User: The target is a peroxidase from Metallibacterium: MAWINSIDEAHADGALAAFYADLRARRGQSTPIIEAQGLDVEALQQHLALYSHLMFAPGGVPRDEREIIAVVVSAANGCGYCVREHLGRLQYYIEEDDALQAVRAAPETIADARQRAIALYARKLTLQPHALRAGDIAALRAQGLDDADILRVNLITAYFNFVNRIAQGLGVDADAS

The starting design is a 66-residue minibinder: MSEELIKKIQILFKEVFNLSEELKKLIKKTDDPEERKELKKKRKEARKKMRELYDEFGDILNPPNF

Co-folded model of the target and the binder:
């Protein structure tokens, strides 16, 4: 249960009610992190639009790599809610449990060099943004990412730092691990 | 895309995911090498379909937990 009051679907009116109605029609249910943001429906709408674009719009960074970033950032920030959700999605791409858990627990051990480079960039940007150097970008280029790909990796990394702080700062599912 | 079609796609994805998980359980219980090999082949095909559905329709297949 979140640490601030929220307005669930049953009690929403105005723009928030319209938001919940659209969400239900397209996806079937709300989520705790959505409900925690409902007091600012304008920000929530823009957040959902950014999320949908970064994670699902076409581009040179495939969906498995985007989910790897989500898991790596969330694990680095200790956001159990976000780790659980994104491991659940990453499992569609990584079937071996040891490989899946390595993304969460030890990204430096990821076997695929490109996946590992993306994971290490995301972790470094999360934990030590002040220590980023041009060589960190060169490491991504060496794995075939062009500038648009690198920007997408950067934006998804920043985005999950934003999401982790919302979840943790508001106590969204504080018992999740 | 219509609400009815969205629901059908969501159901299909759940069915393929569940098939993959049931095959995983059968593989663990099967000792015969040839039977295990055939089950692994079937699971590989189910997982391929699952990934194809998620790649195309992922935005509607999970609630937005961000």
């Amino acid at each position: 249960m979140a640490w601030i009051n929220s307005i669930d679907e049953a009690h929403a009116d105005g723009a928030l009610a319209a938001f919940y109605a659209d969400l239900r029609a397209r996806r079937g249910q709300s989520t705790p992190i959505i409900e925690a943001q409902g007091l600012d429906v304008e920000a929530l709408q823009q957040h959902l639009a950014l999320y949908s674009h970064l994670m699902f719009a076409p581009g040179g960074v495939p969906r498995d790599e985007r989910e790897i970033i989500a898991v790596v950032v969330s694990a680095a920030n200790g956001c159990g809610y976000c780790v659980r959700e994104h491991l659940g999605r990453l499992q569609y791409y990584i079937e071996e449990d040891d490989a899946l858990q390595a993304v969460r627990a030890a990204p430096e051990t990821i076997a695929d060099a490109r996946q590992r480079a993306i994971a290490l960039y995301a972790r470094k940007l999360t934990l030590q943004p002040h220590a980023l150097r041009a060589g960190d970008i060169a490491a991504l280029r060496a794995q075939g990412l062009d500038d648009a790909d690198i920007l997408r990796v950067n934006l998804i990394t920043a985005y999950f730092n934003f999401v982790n702080r919302i979840a943790q700062g508001l106590g969204v599912d504080a018992d999740a691990s | 895309m219509s609400e009815e079609l969205i629901k059908k796609i969501q159901i299909l994805f759940k069915e393929v995911f569940n098939l993959s998980e049931e095959l995983k359980k059968l593989i663990k219980k099967t000792d015969d090498p040839e039977e295990r090999k055939e089950l692994k082949k079937k699971r590989k095909e189910a997982r391929k379909k699952m990934r194809e559905l998620y790649d195309e329709f992922g935005d509607i297949l999970n609630p937005p937990n961000f």

How does it sit?

Expert: Its two helices meet the target around Tyr92 and Tyr93, while its tail places Pro64 and Phe66 among largely hydrophobic target residues, including Leu23, Ile34 and Leu48. All structures and binding changes here are predictions, not measurements.

User: After Arg47→Phe + Asn65→Ala, does the binder bind more or less avidly?

Expert: More avidly, the prediction suggests, so this becomes the working design. Phe47 trades a salt bridge with target Glu95 for contact along Tyr92 to Glu95, a plausible seat for a ring. Ala65 gives up hydrogen bonds to target Tyr81 and Glu85. Either mutation could be responsible.

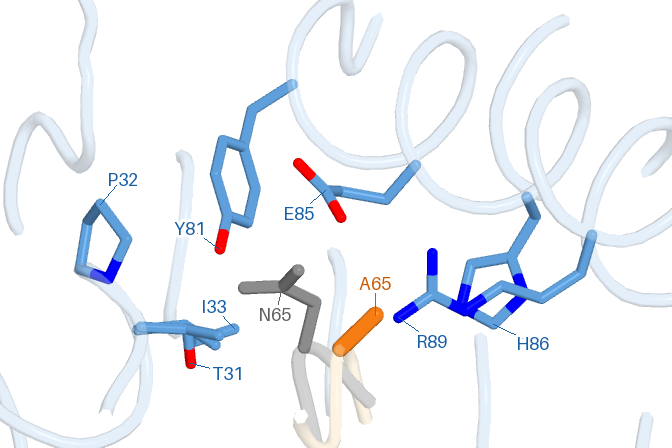
Asn65→Ala near Thr31, Tyr81 and Glu85, with the old side chain gray, the new orange and target residues blue. These views use one predicted model apiece and draw its polar contacts as dashes; only those that persist from model to model count as bonds in the text.

User: Is it improved by Phe47→Gln + Ala65→Arg?

Expert: It appears not; predicted binding worsens sharply. Gln47 reaches only target Glu95, losing both tyrosines and Ile94. Arg65 gains a salt bridge with target Glu85, but the missing ring may outweigh it.

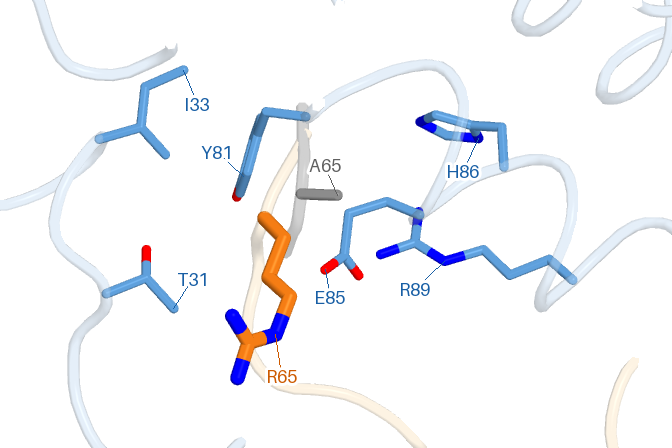
Ala65→Arg near target Thr31, Tyr81 and Glu85.

User: True or false: against the working design, Gln10→Arg + Phe66→Met changes binding very little.

Expert: False; predicted binding improves, and both mutations join the working design. Position 10 hardly meets the target either way. Met66 touches fewer residues than phenylalanine but keeps target Ile34, His47, Leu48 and Tyr51, and its backbone hydrogen bond moves from His86 to Gln37. Its flexibility may help the tail settle, though neither mutation is tested alone.

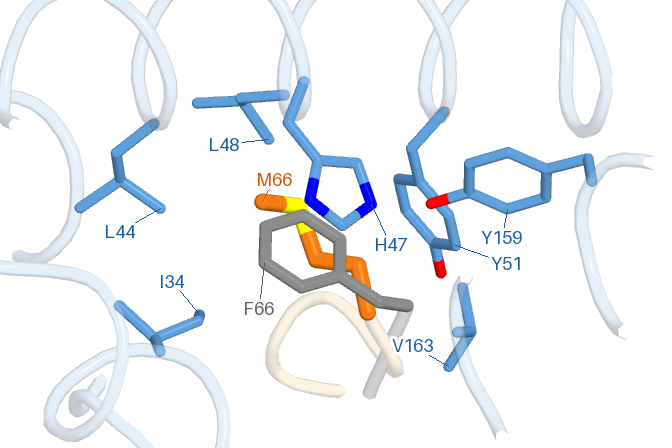
Phe66→Met among target Ile34, His47, Leu48 and Tyr51.

User: Would you estimate that Met50→Arg + Glu56→Lys strengthens, weakens or preserves binding?

Expert: Weakens, by this estimate. Arg50 still lies against target Tyr92 and adds a hydrogen bond to Gln91's backbone, while binder Arg43 loses its bond to Glu95. Position 56 stays peripheral. The contacts explain little, though extra positive charge near target Arg63 may be unwelcome.

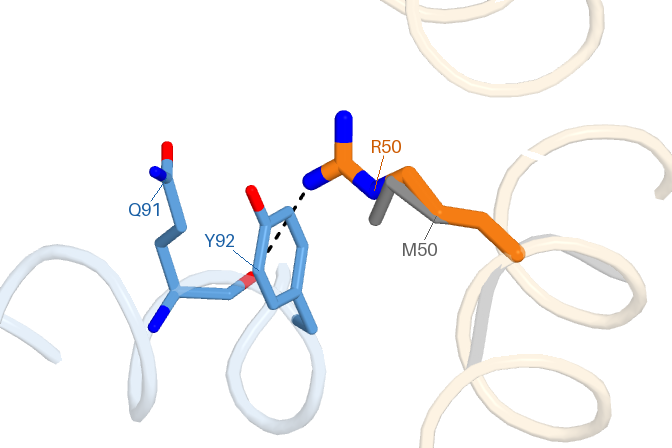
Met50→Arg beside target Gln91 and Tyr92.

User: After Arg51→Gln + Asp59→Glu, is binding more or less avid?

Expert: Apparently neither; predicted binding looks unchanged, so the working design stands. Gln51 loses the salt bridge to target Asp64 and the hydrogen bond to Tyr93. The longer Glu59 gains a salt bridge to target Arg27 and a hydrogen bond to Ser52. These may cancel, or all matter little.

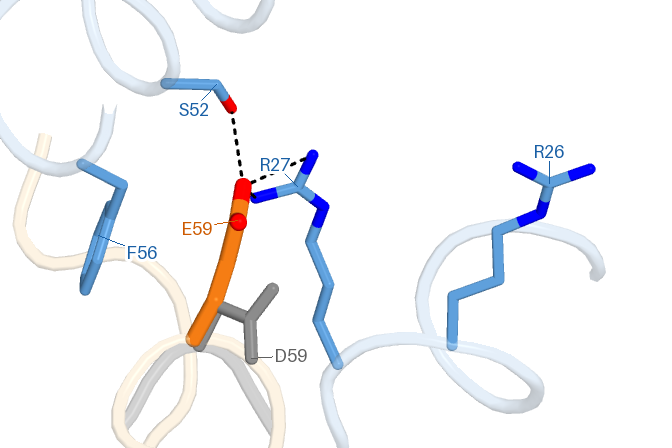
Asp59→Glu near target Arg27, Ser52 and Phe56.

User: Is the binder improved by Tyr54→Phe + Asn62→Val?

Expert: It appears not; predicted binding holds level. Phe54 keeps the ring's contacts with target Arg89, Tyr92 and Tyr93, suggesting the hydroxyl is dispensable. Val62 rests against Arg89 as asparagine does.

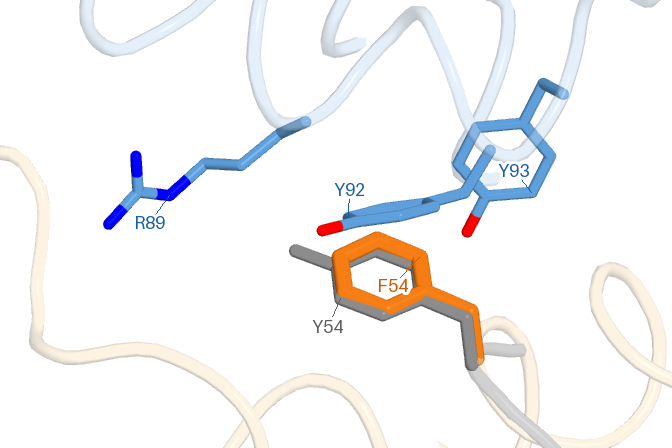
Tyr54→Phe beside target Arg89, Tyr92 and Tyr93.

User: True or false: Lys44→Tyr + Tyr54→Leu changes binding very little.

Expert: False; predicted binding deteriorates greatly. Leu54 retains the target's tyrosines but loses Arg89 and the backbone hydrogen bond to Arg63, and binder Met50 loses Tyr92. Position 44 only grazes the target before and after, so the missing ring is the likelier cause.

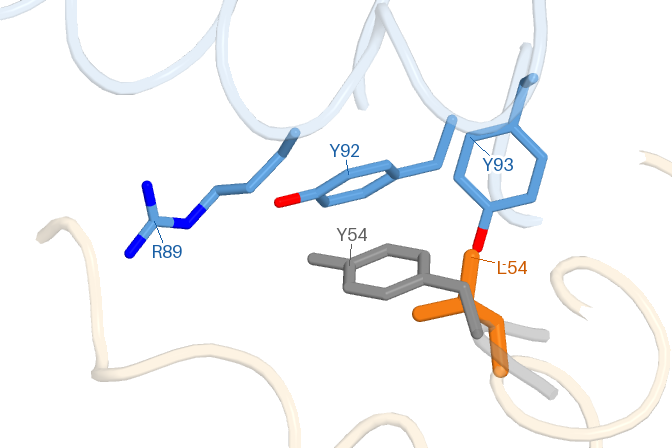
Tyr54→Leu beside target Arg89, Tyr92 and Tyr93.

User: What is your best estimate for Arg10→Gln + Phe47→Leu?

Expert: It weakens binding greatly, by this estimate. Position 10 remains marginal, while Leu47 keeps only target Glu95. The salt bridges from binder Lys24 and Arg51 to target Asp97 and Asp64 also vanish. Being hydrophobic seems insufficient at 47.

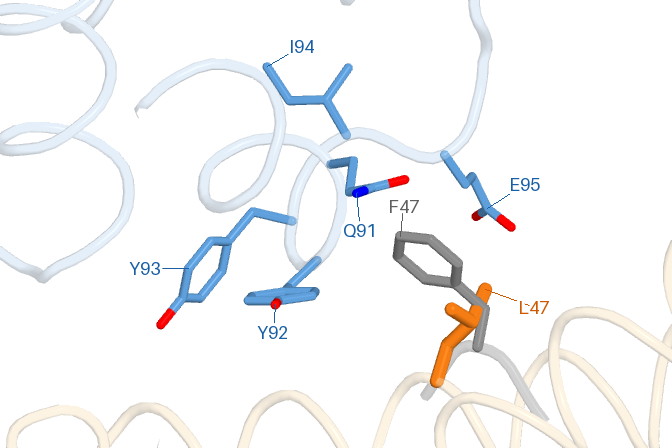
Phe47→Leu near target Tyr92, Tyr93, Ile94 and Glu95.

User: After Pro63→Leu + Met66→Leu, does it bind more or less avidly?

Expert: Less avidly, the model suggests. Leu63 loses proline's contact with target Thr31 and backbone hydrogen bond to Arg89. Leu66 gains target Ile33 but loses Tyr51 and Gln37. Binder Ala65's backbone hydrogen bonds go too, so proline's rigidity and methionine's reach may both help position the tail.

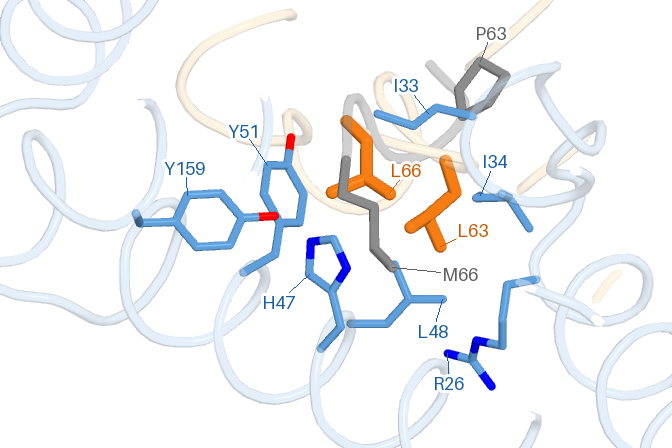
Pro63→Leu + Met66→Leu near target Arg26, Ile34, Leu48 and Tyr51.

User: Is it improved by Pro64→Ile + Ala65→Leu?

Expert: It appears not; predicted binding worsens. Ile64 misses target Leu48 and Tyr51, which proline reaches, and Leu65 loses alanine's backbone hydrogen bonds to Tyr51 and His86. Bulkier side chains may keep the tail from seating closely.

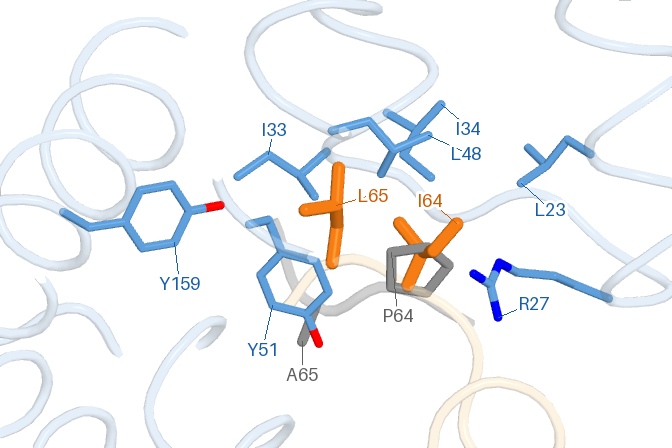
Pro64→Ile + Ala65→Leu near target Leu23, Ile34, Leu48 and Tyr51.

User: True or false: Phe17→Trp + Phe57→Gly changes binding very little.

Expert: False; predicted binding deteriorates. Trp17 keeps target Gln91 and Tyr92, and Gly57 loses only a glancing contact with Arg63. The contacts don't explain the drop, but glycine could destabilize the binder's second helix.

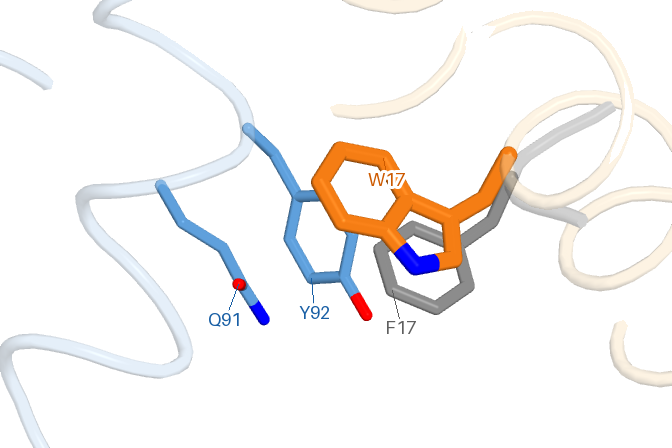
Phe17→Trp beside target Gln91 and Tyr92.

User: Does Arg43→His + Phe47→Val strengthen, weaken or preserve binding?

Expert: Weakens it greatly, by this estimate. His43 loses the hydrogen bond to target Glu95's backbone, and Val47 merely brushes Glu95, leaving Tyr92 to Ile94 untouched. Both side chains are probably too short.

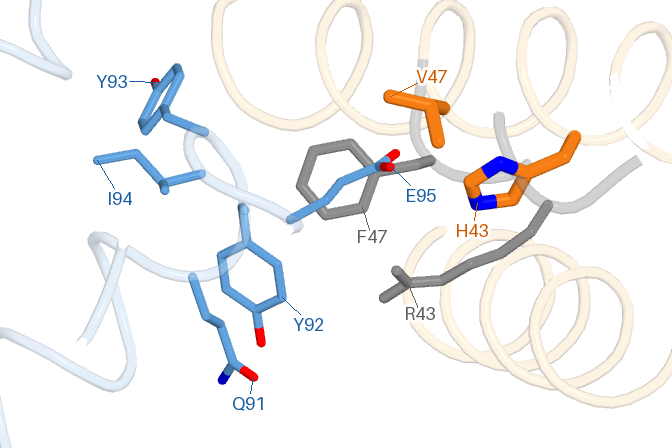
Arg43→His + Phe47→Val near target Tyr92, Ile94 and Glu95.

User: After Phe47→Ile + Asn62→Ser, is binding more or less avid?

Expert: Much less avid, according to the prediction. Ser62 keeps target Arg89, but Ile47 retains only Glu95, and the salt bridges to target Asp97 and Asp64 disappear again. Every candidate replacing Phe47 has fared far worse, whatever the accompanying mutation, which implicates the ring.

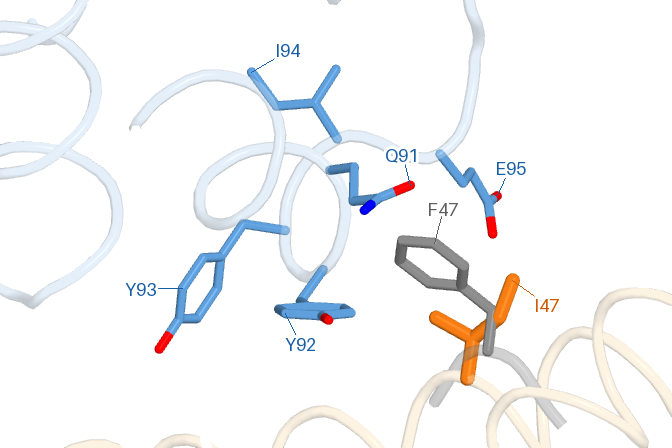
Phe47→Ile near target Tyr92, Tyr93, Ile94 and Glu95.

User: Is the binder improved by Phe17→Ile + Asp59→Met?

Expert: It appears not; predicted binding is about the same. Ile17 loses target Gln91 but keeps Tyr92, while Met59 keeps Phe56 and adds Arg27. Apparently 17 can do without a ring, and 59 without a charge.

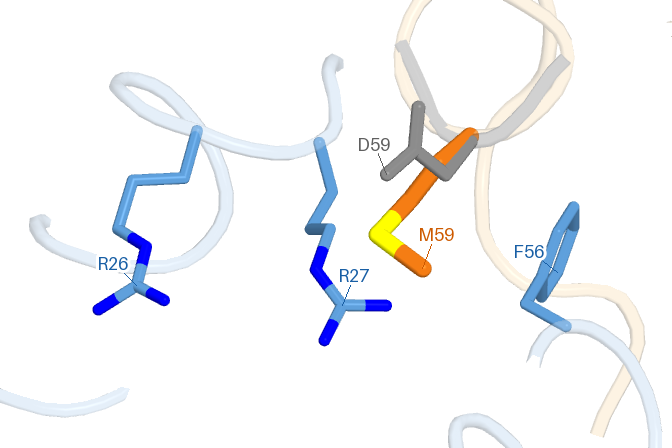
Asp59→Met near target Arg27 and Phe56.

User: True or false: Tyr54→Phe + Asp59→Glu changes binding very little.

Expert: True, as predicted here, so neither is kept. Phe54 preserves tyrosine's contacts, and Glu59 again forms a salt bridge with target Arg27 without evident benefit, perhaps because water competes for those charges.

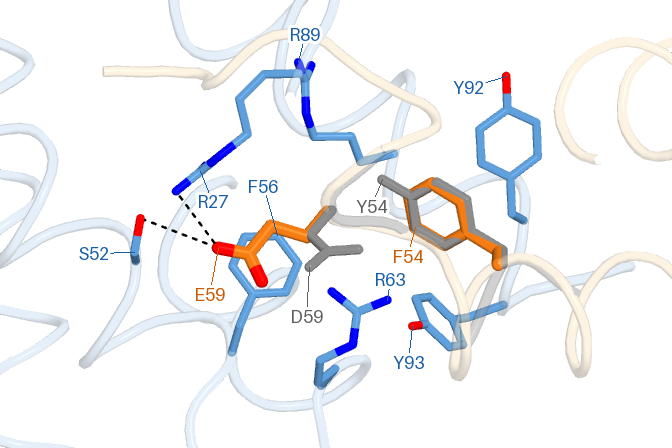
Tyr54→Phe + Asp59→Glu near target Arg27, Phe56, Arg89 and Tyr92.

User: And your best estimate for Phe57→Glu + Pro64→Tyr?

Expert: It weakens binding, by this estimate. Tyr64 gains a backbone hydrogen bond to target Thr31 but loses Arg27 and Ile34, and binder Ala65 loses His86. Glu57 has no lasting target contact. The tail may be displaced, or Phe57 may support the binder's own fold.

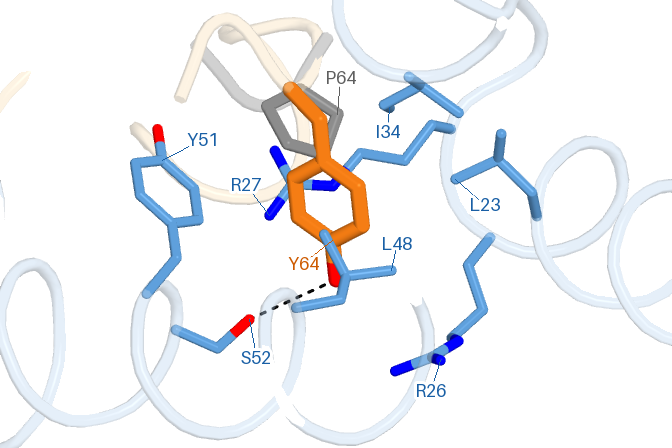
Pro64→Tyr near target Leu23, Arg27, Ile34 and Tyr51.

User: Which design comes out best?

Expert: The working design, carrying Gln10→Arg + Arg47→Phe + Asn65→Ala + Phe66→Met, is predicted to bind far better than the start, with a confidently modelled interface.

Its sequence is: MSEELIKKIRILFKEVFNLSEELKKLIKKTDDPEERKELKKKRKEAFKKMRELYDEFGDILNPPAM

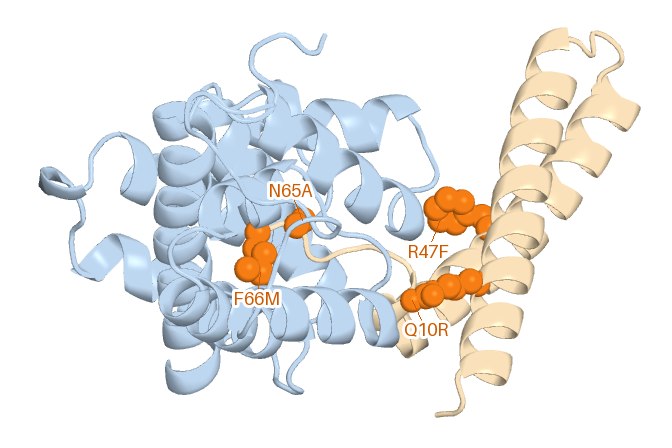
The final complex, with the target pale blue, the binder pale orange and side chains differing from the start as orange spheres.

User: What does this target want from a binder?

Expert: The predictions favor two anchors, though mutations come in pairs, so individual roles are inferred. The first is aromatic: binder Phe47 along target Tyr92 to Glu95, and tyrosine or phenylalanine at 54 against Arg89, Tyr92 and Tyr93, with Met50 alongside. The second is a compact tail: binder Pro63 and Pro64, a small Ala65 whose backbone bonds to target Tyr51 and His86, and a flexible Met66 against Ile34, His47, Leu48 and Tyr51. Binder positions 17, 59 and 62 look more forgiving.

The predictions disfavor aliphatic or polar replacements at 47, leucine at 54, replacing the tail's prolines, bulk at 65, and glycine or glutamate at 57. Added salt bridges do not appear to make up for lost close packing.